The target is a type II toxin-antitoxin system RelE/ParE family toxin from Micromonosporaceae.

Target sequence: MTKEWQFYEAPGGGSPVQKAIGKYQLTTAELARLYVVMNRVAEGRTRPGDVKALRDGVLEVRVRIGSRNFRLAYAELDGGLVLLGLHFFHKQRQVEDRHIDTAADRLKDWLSRHGA

Starting minibinder: DEAEKAFEELKKLADEVAKKNSKDKEVRDSVSEMFDFAMSNRGNSKGFLTFMQLAVEALKKALKQ

Predicted structure:
């Protein structure tokens, strides 16, 4: 069974993941790379290095695009049938904990507005 | 609705980019993968509309080359 990607929306209706992806101005090929990995995750066909469990219920999709390493932080909801995209970022050494905290905060916010 | 309109536009642009760049395997593969993602998520949440809009903009940029 294929899992469904959904994306965190801020209380005001914004889409932080969409905004972050737009900020990086990914090319057609770069977006396609991200989508390929996301589809593998949704189809339960992950390869070594595709995902990593972090903390606070947050996991990450890992994708290398050229010389840049990107991450899509997400959570599994509804018994693992829903993949909620929380935060998209370019991996840099010093900011990793900050990015996990951002994703965890968004997950907590989402759950508070959509039931436990 | 908006998601369906974005999907139809994506389909048209994907076909045009693939045809215009028929000799460039990376472009053809990228277009096919973006369309496959859209097909897999067609009935998805409203947040997905944004991803389709990003794909449309990337394809429009590719057509200007």
């Amino acid at each position: 069974m294929t899992k469904e990607w959904q994306f965190y929306e801020a209380p005001g209706g914004g889409s932080p993941v969409q905004k972050a992806i737009g900020k990086y101005q990914l090319t057609t090929a770069e977006l396609a790379r991200l989508y390929v990995v996301m589809n593998r995750v949704a189809e339960g066909r992950t390869r070594p290095g595709d995902v990593k469990a972090l903390r606070d219920g947050v996991l990450e999709v890992r994708v290398r695009i050229g010389s840049r390493n990107f991450r899509l932080a997400y959570a599994e909801l509804d018994g693992g049938l829903v993949l909620l995209g929380l935060h998209f970022f370019h991996k840099q050494r010093q900011v990793e904990d900050r990015h996990i905290d951002t994703a965890a905060d968004r997950l907590k916010d989402w759950l508070s507005r959509h039931g436990a | 609705d908006e998601a369906e309109k974005a999907f139809e536009e994506l389909k048209k642009l994907a076909d045009e980019v693939a045809k215009k760049n028929s000799k460039d395997k990376e472009v053809r593969d990228s277009v096919s993968e973006m369309f496959d993602f859209a097909m897999s998520n067609r009935g998805n949440s409203k947040g997905f509309l944004t991803f389709m809009q990003l794909a449309v903009e990337a394809l429009k940029k590719a057509l200007k080359q």

All structures and effects on binding here are a prediction model's presumably reasonable guesses, and none has been measured.

## Candidate 1: G47S+F51L

G47S+F51L is predicted to bind more tightly than the starting design and becomes the reference, the design that new candidates build on and are compared with. In the binder's loop, Gly47 only grazes target Phe7, whereas serine rests against that ring and hydrogen-bonds to the target's Trp5 backbone. On helix 3, Leu51 keeps phenylalanine's contacts with target Phe7 and Tyr35, while Ala58 loses a backbone hydrogen bond to target Thr28. The loop's new bond may explain the gain, but neither substitution is tested alone.

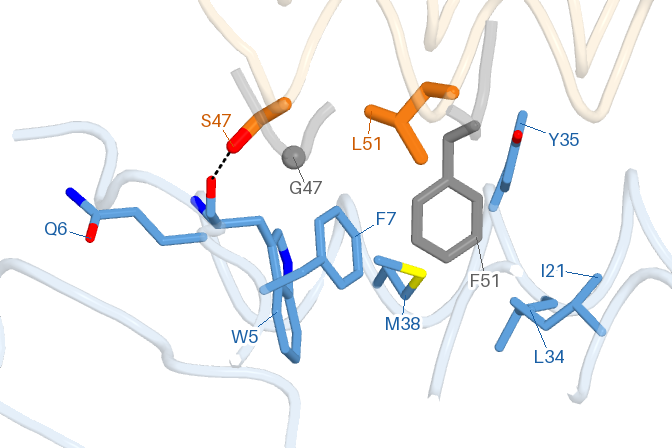
G47S+F51L near target Trp5, Phe7 and Tyr35, with old side chains gray, new ones orange and target residues blue. Only one of the repeated predictions is pictured each time, with dashes for its possible hydrogen bonds; the text goes by what most predictions agree on, which may be fewer bonds.

## Candidate 2: S30L+A58N

S30L+A58N ranks far lower and is dropped. Binder Ser30, on helix 2, lies against target Thr28 and Ala29, and binder Ala58 also meets that threonine. The variant cannot be placed reliably, so crowding by the larger side chains is only a plausible explanation.

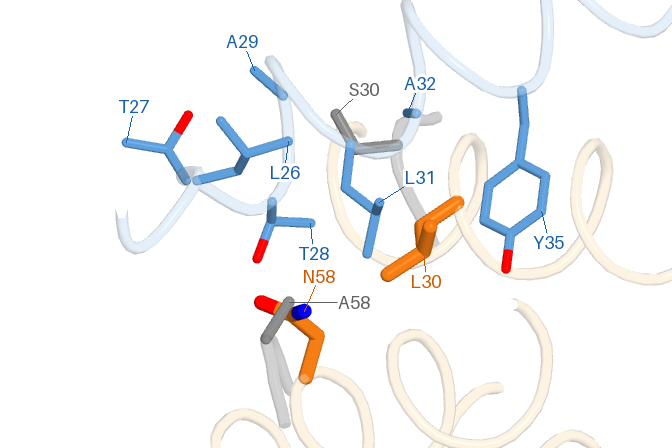
S30L+A58N around target Thr28, Ala29 and Leu31.

## Candidate 3: L51Y

L51Y is predicted to weaken binding greatly, so leucine stays. Binder Leu51 nestles against target Phe7 and Tyr35, and with tyrosine no dependable complex emerges. Since phenylalanine fit here in the starting design, the trouble may be burying the hydroxyl more than accommodating a ring.

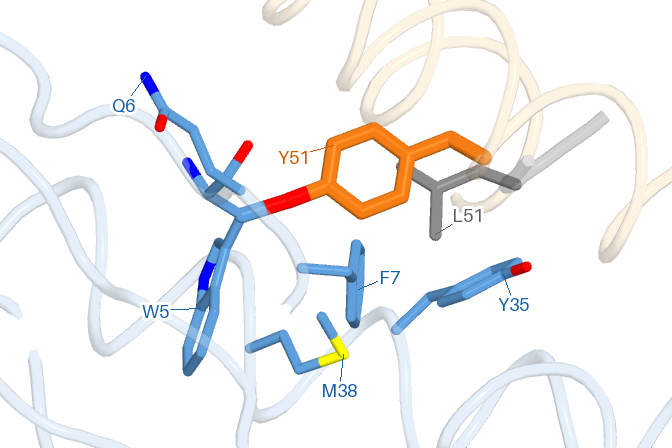
L51Y beside target Phe7, Tyr35 and Met38.

## Candidate 4: T50A

With T50A the ranking hardly moves, and the reference keeps threonine. Binder Thr50, on helix 3, touches target Phe7 and Gln18, while alanine reaches only Gln18. Binder Ser47 trades its packing against Phe7 for a hydrogen bond to that residue's backbone, and binder Ala58 regains its bond to target Thr28. These gains and losses may cancel.

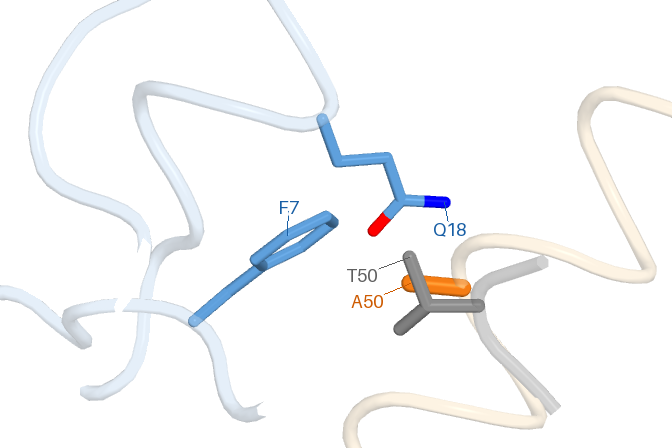
T50A with target Phe7 and Gln18.

## Candidate 5: S47W

S47W is inferior by the score and is not kept. Tryptophan still contacts target Phe7 but gives up serine's hydrogen bond to the target's Trp5 backbone. Binder Gln53 also loses its bond to target Gln18. A small polar group seems to suit this strand better than extra aromatic surface.

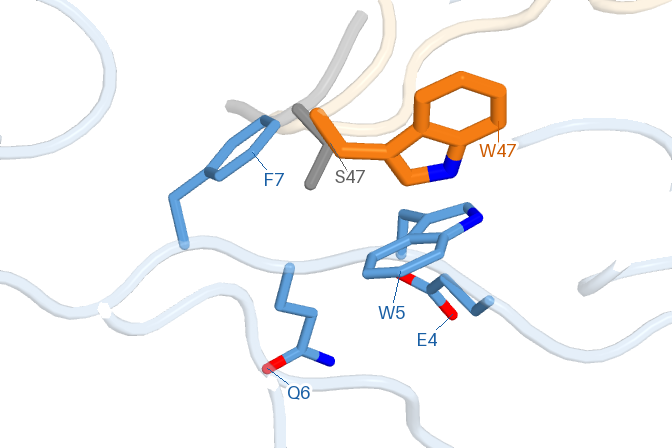
S47W along target Glu4 through Phe7.

## Candidate 6: K61R

K61R ranks higher and is carried forward. Near the end of binder helix 3, lysine hydrogen-bonds to the side chain and backbone of target Gln25. Arginine instead lies against Gln25 and bonds to the backbone of target Leu26. The charge is unchanged, so the benefit probably comes from the reach and flat shape of the guanidinium group.

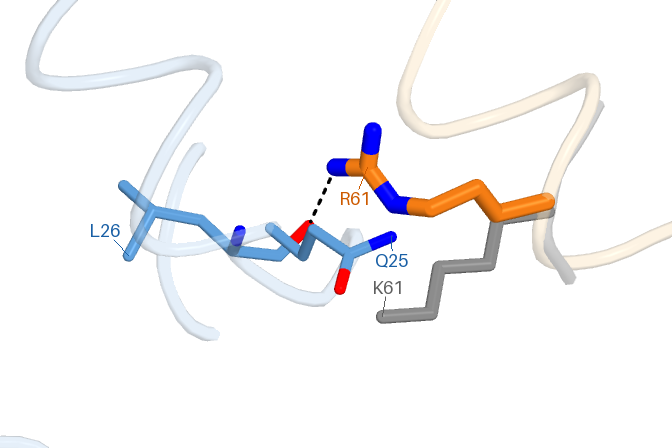
K61R next to target Gln25 and Leu26.

## Candidate 7: A58Y+L59K

A58Y+L59K is predicted to bind much more weakly and is discarded. In the reference, binder Ala58 sits against target Thr28, which binder Leu59 merely brushes. The variant has no trustworthy binding geometry. Tyrosine may be too large, or lysine may disturb the binder's own hydrophobic packing.

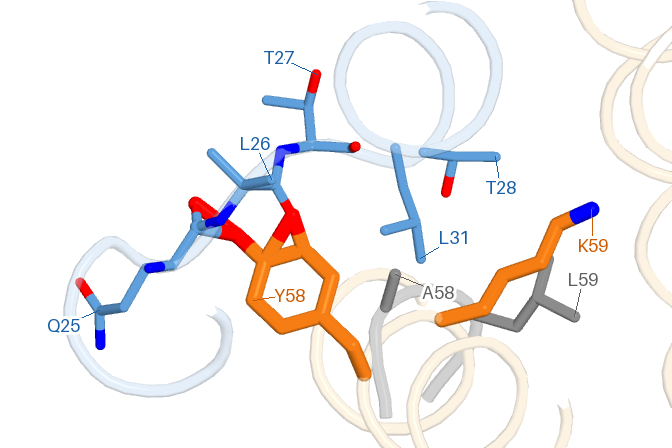
A58Y+L59K near target Leu26, Thr28 and Leu31.

## Candidate 8: M34K+L51A

M34K+L51A ranks far below the reference, which stands. Binder Met34, on helix 2, spans target Thr28, Leu31, Ala32 and Tyr35, and binder Leu51 continues that patch to target Phe7. The model cannot settle on a complex, plausibly because the pair puts a charge in a largely nonpolar patch and opens a cavity beside it.

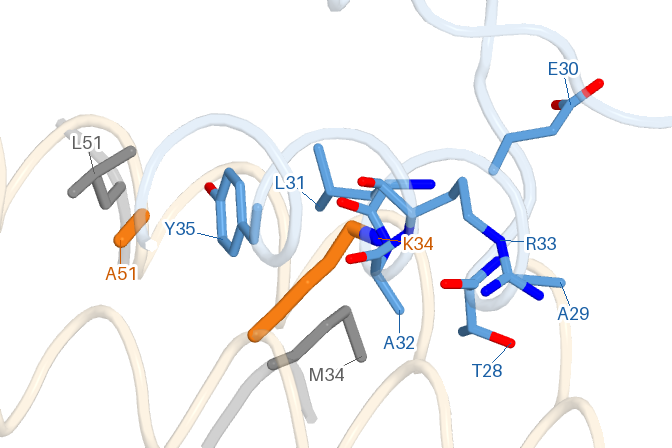
M34K+L51A laid onto the earlier design's pose, with target Thr28, Leu31, Ala32 and Tyr35.

## Candidate 9: R61M

By the score, R61M is far inferior, and arginine remains. Methionine is long but cannot donate arginine's hydrogen bond to the backbone of target Leu26. That suggests the polar tip matters, although the variant's placement is too uncertain to check.

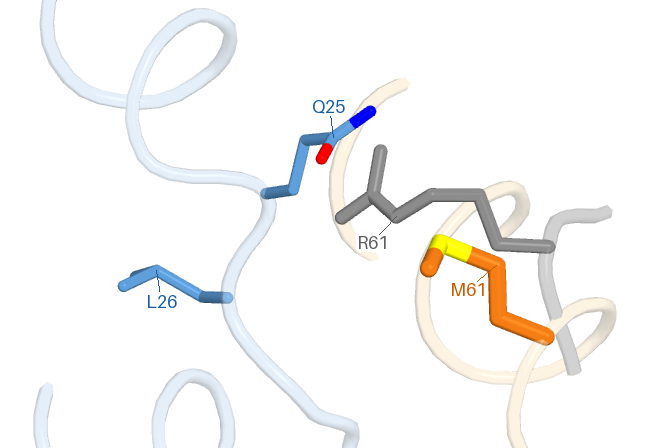
R61M beside target Gln25 and Leu26.

## Candidate 10: N44R+A58V

N44R+A58V is predicted to strengthen binding and becomes the reference. Binder Val58 keeps alanine's contact with target Thr28 and adds target Leu31. In the binder's loop, Asn44 has no steady partner, while arginine skims target Thr2 and Glu4.

Elsewhere, binder Glu26 meets target Ala29, and binder Arg61 adds a bond to the target's Gln25 backbone. Binder Met34 loses touch with target Tyr35, and binder Lys46 loses its salt bridge to target Glu9. Better hydrophobic filling by valine is an attractive explanation, but the two substitutions cannot be separated.

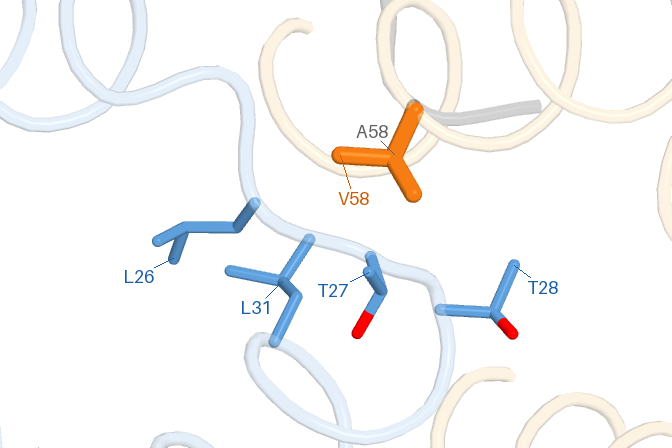
A58V with target Thr28 and Leu31.

## Candidate 11: V27S+E57L

V27S+E57L ranks lower and is set aside. Binder position 27, on helix 2, has no lasting target contact with either side chain. Binder Glu57, on helix 3, lightly touches target Gly22, leucine finds no steady partner, and binder Glu26 loses target Ala29. These small changes explain little, though serine might weaken the binder's own fold.

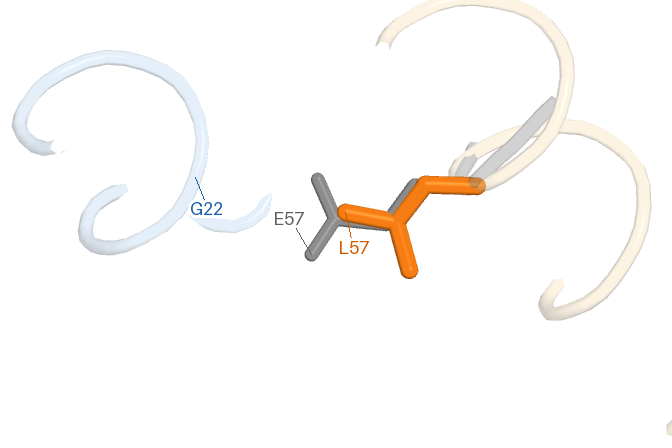
E57L near target Gly22.

## Candidate 12: V58I

Much weaker binding is predicted for V58I, so valine is retained. Binder Val58 fits against target Thr28 and Leu31, yet one more methylene leaves the complex poorly defined. A tight limit on size or shape would fit this and the earlier pairs containing asparagine or tyrosine here.

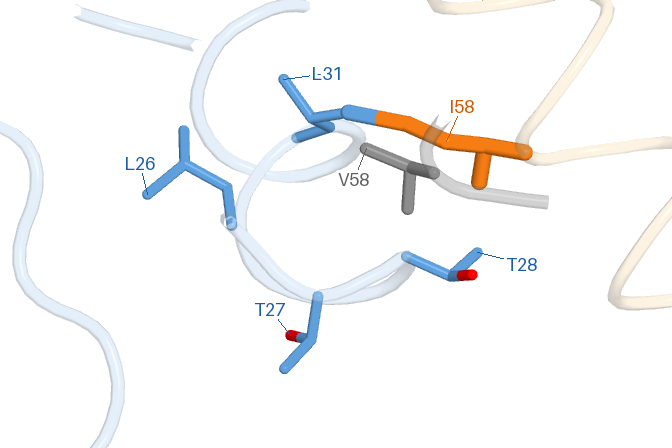
V58I beside target Thr28 and Leu31.

## Candidate 13: Q53F+E57L

Q53F+E57L is far inferior by the score and is not adopted. Phenylalanine cannot reproduce the hydrogen bond from binder Gln53 to target Gln18, and leucine replaces the glutamate near target Gly22. Losing polar groups on helix 3 may be costly, but there is no credible pose, and E57L also appears in another lower-ranked pair, so Q53F cannot take all the blame.

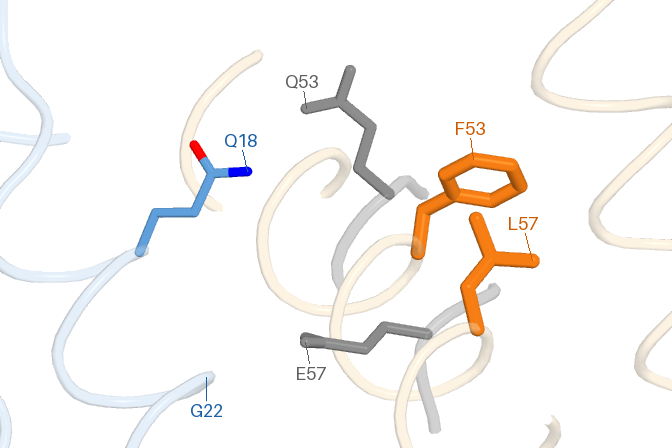
Q53F+E57L laid onto the earlier design's pose, with target Gln18 and Gly22.

## Candidate 14: R44E+A55R

R44E+A55R ranks much lower, leaving the reference unchanged. Binder Arg44 has only glancing contact with target Thr2 and Glu4, as does binder Ala55 with target Leu31 and Tyr35. Glutamate might repel Glu4, and arginine might crowd the hydrophobic patch, but no reliable structure supports either idea.

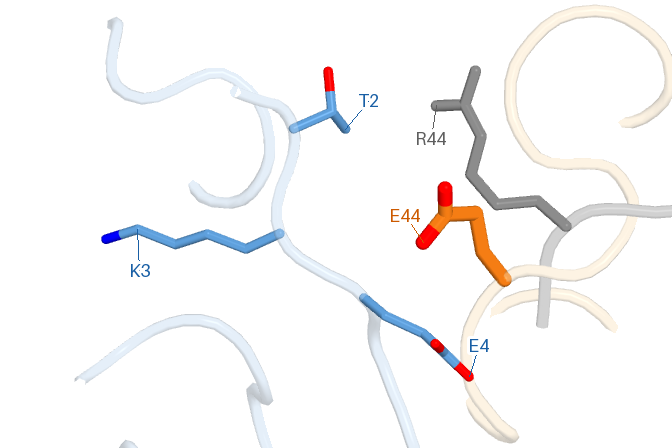
R44E laid onto the earlier design's pose, with target Thr2, Lys3 and Glu4.

## Candidate 15: R61L+A62T

R61L+A62T is predicted to weaken binding sharply and is rejected. Binder Arg61 bonds to the backbones of target Gln25 and Leu26, whereas leucine holds no steady contact. Binder Gln53 also loses its bond to target Gln18. Binder Thr62 turns alanine's faint contact with target Thr28 into a hydrogen bond, apparently too little to compensate.

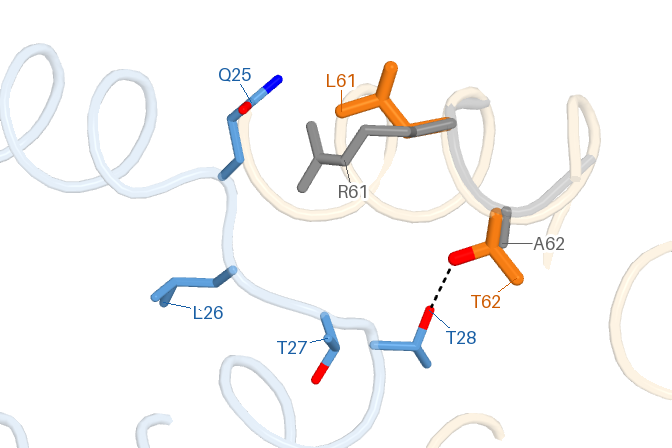
R61L+A62T along target Gln25 through Thr28.

## Candidate 16: N41Q

N41Q is far superior by the score and becomes the reference. On binder helix 2, Asn41 hydrogen-bonds to target Asn39. Glutamine, one methylene longer, instead bonds to the backbones of target Lys3 and Trp5 and leans on that tryptophan.

Its binder neighbors adjust too: Ser40 takes over the bond to Asn39, Phe37 gains contact with Trp5, and Arg44 bonds to the target's Thr2 backbone. Binder Ser45 and Ser47 lose packing against target Glu4 and Phe7, respectively. The extra reach seems to secure the target's N-terminal segment without leaving Asn39 unpaired.

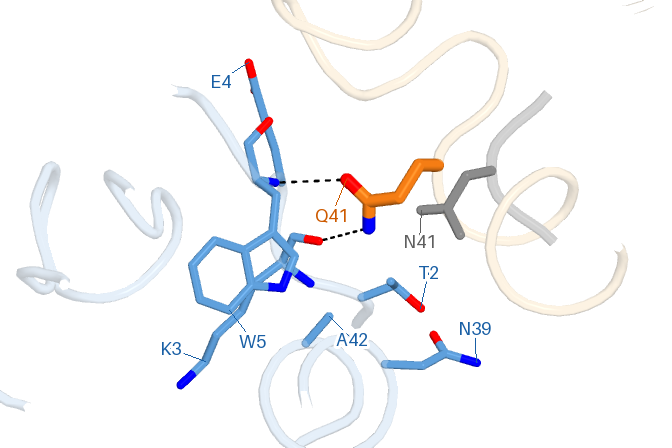
N41Q among target Thr2, Lys3, Trp5 and Asn39.

## Candidate 17: Q53E

Q53E ranks about level with the reference, so glutamine stays. Both side chains hydrogen-bond to target Gln18, suggesting that an acceptor serves here whether neutral or charged.

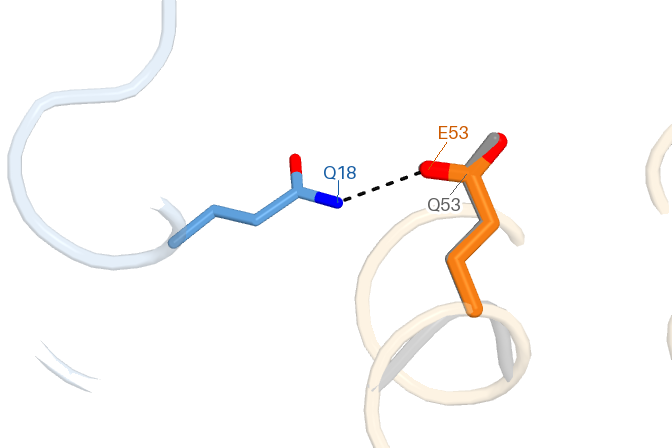
Q53E next to target Gln18.

## The resulting design

The best design is candidate 16, which carries N41Q+N44R+G47S+F51L+A58V+K61R. It ranks far higher than the start, and its interface is predicted with confidence.

Final sequence: DEAEKAFEELKKLADEVAKKNSKDKEVRDSVSEMFDFAMSQRGRSKSFLTLMQLAVEVLKRALKQ

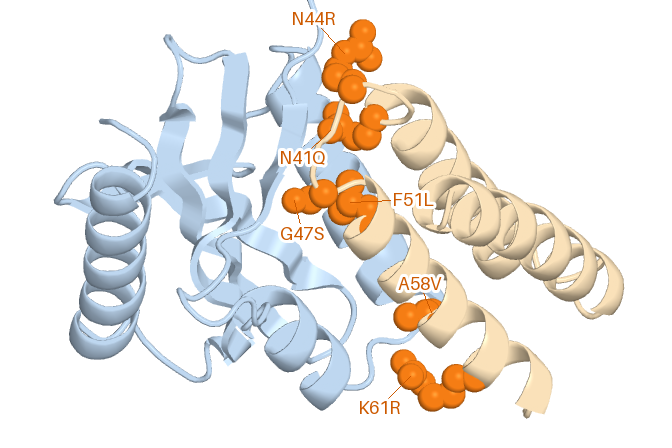
The whole final complex, with the target pale blue, the binder pale orange and side chains that differ from the start as orange spheres.

## What this target wants

The predictions favor a closely fitted hydrophobic center. Binder Met34, Phe37 and Leu51 gather around target Tyr35, binder Leu54 covers target Gln18 and Ile21, and binder Val58 meets target Thr28 and Leu31. Position 51 accommodates leucine or phenylalanine, while position 58 seems limited to something compact, such as alanine or valine.

Around that center, they favor polar side chains that reach the target's backbone: binder Gln41 and Ser47 at the N-terminal strand, supported by Arg44 and Ser45, and binder Arg61 at the target's Gln25–Leu26 loop. Binder position 53 can bond to target Gln18 as either glutamine or glutamate, and position 50 tolerates alanine.

On the binder, the predictions argue against tryptophan at 47, tyrosine at 51, isoleucine at 58 and nonpolar residues at 61. Less certainly, since the evidence comes from paired substitutions, they also disfavor bulk at 30, charge at 34 or 55, and hydrophobic replacements at 53 and 57.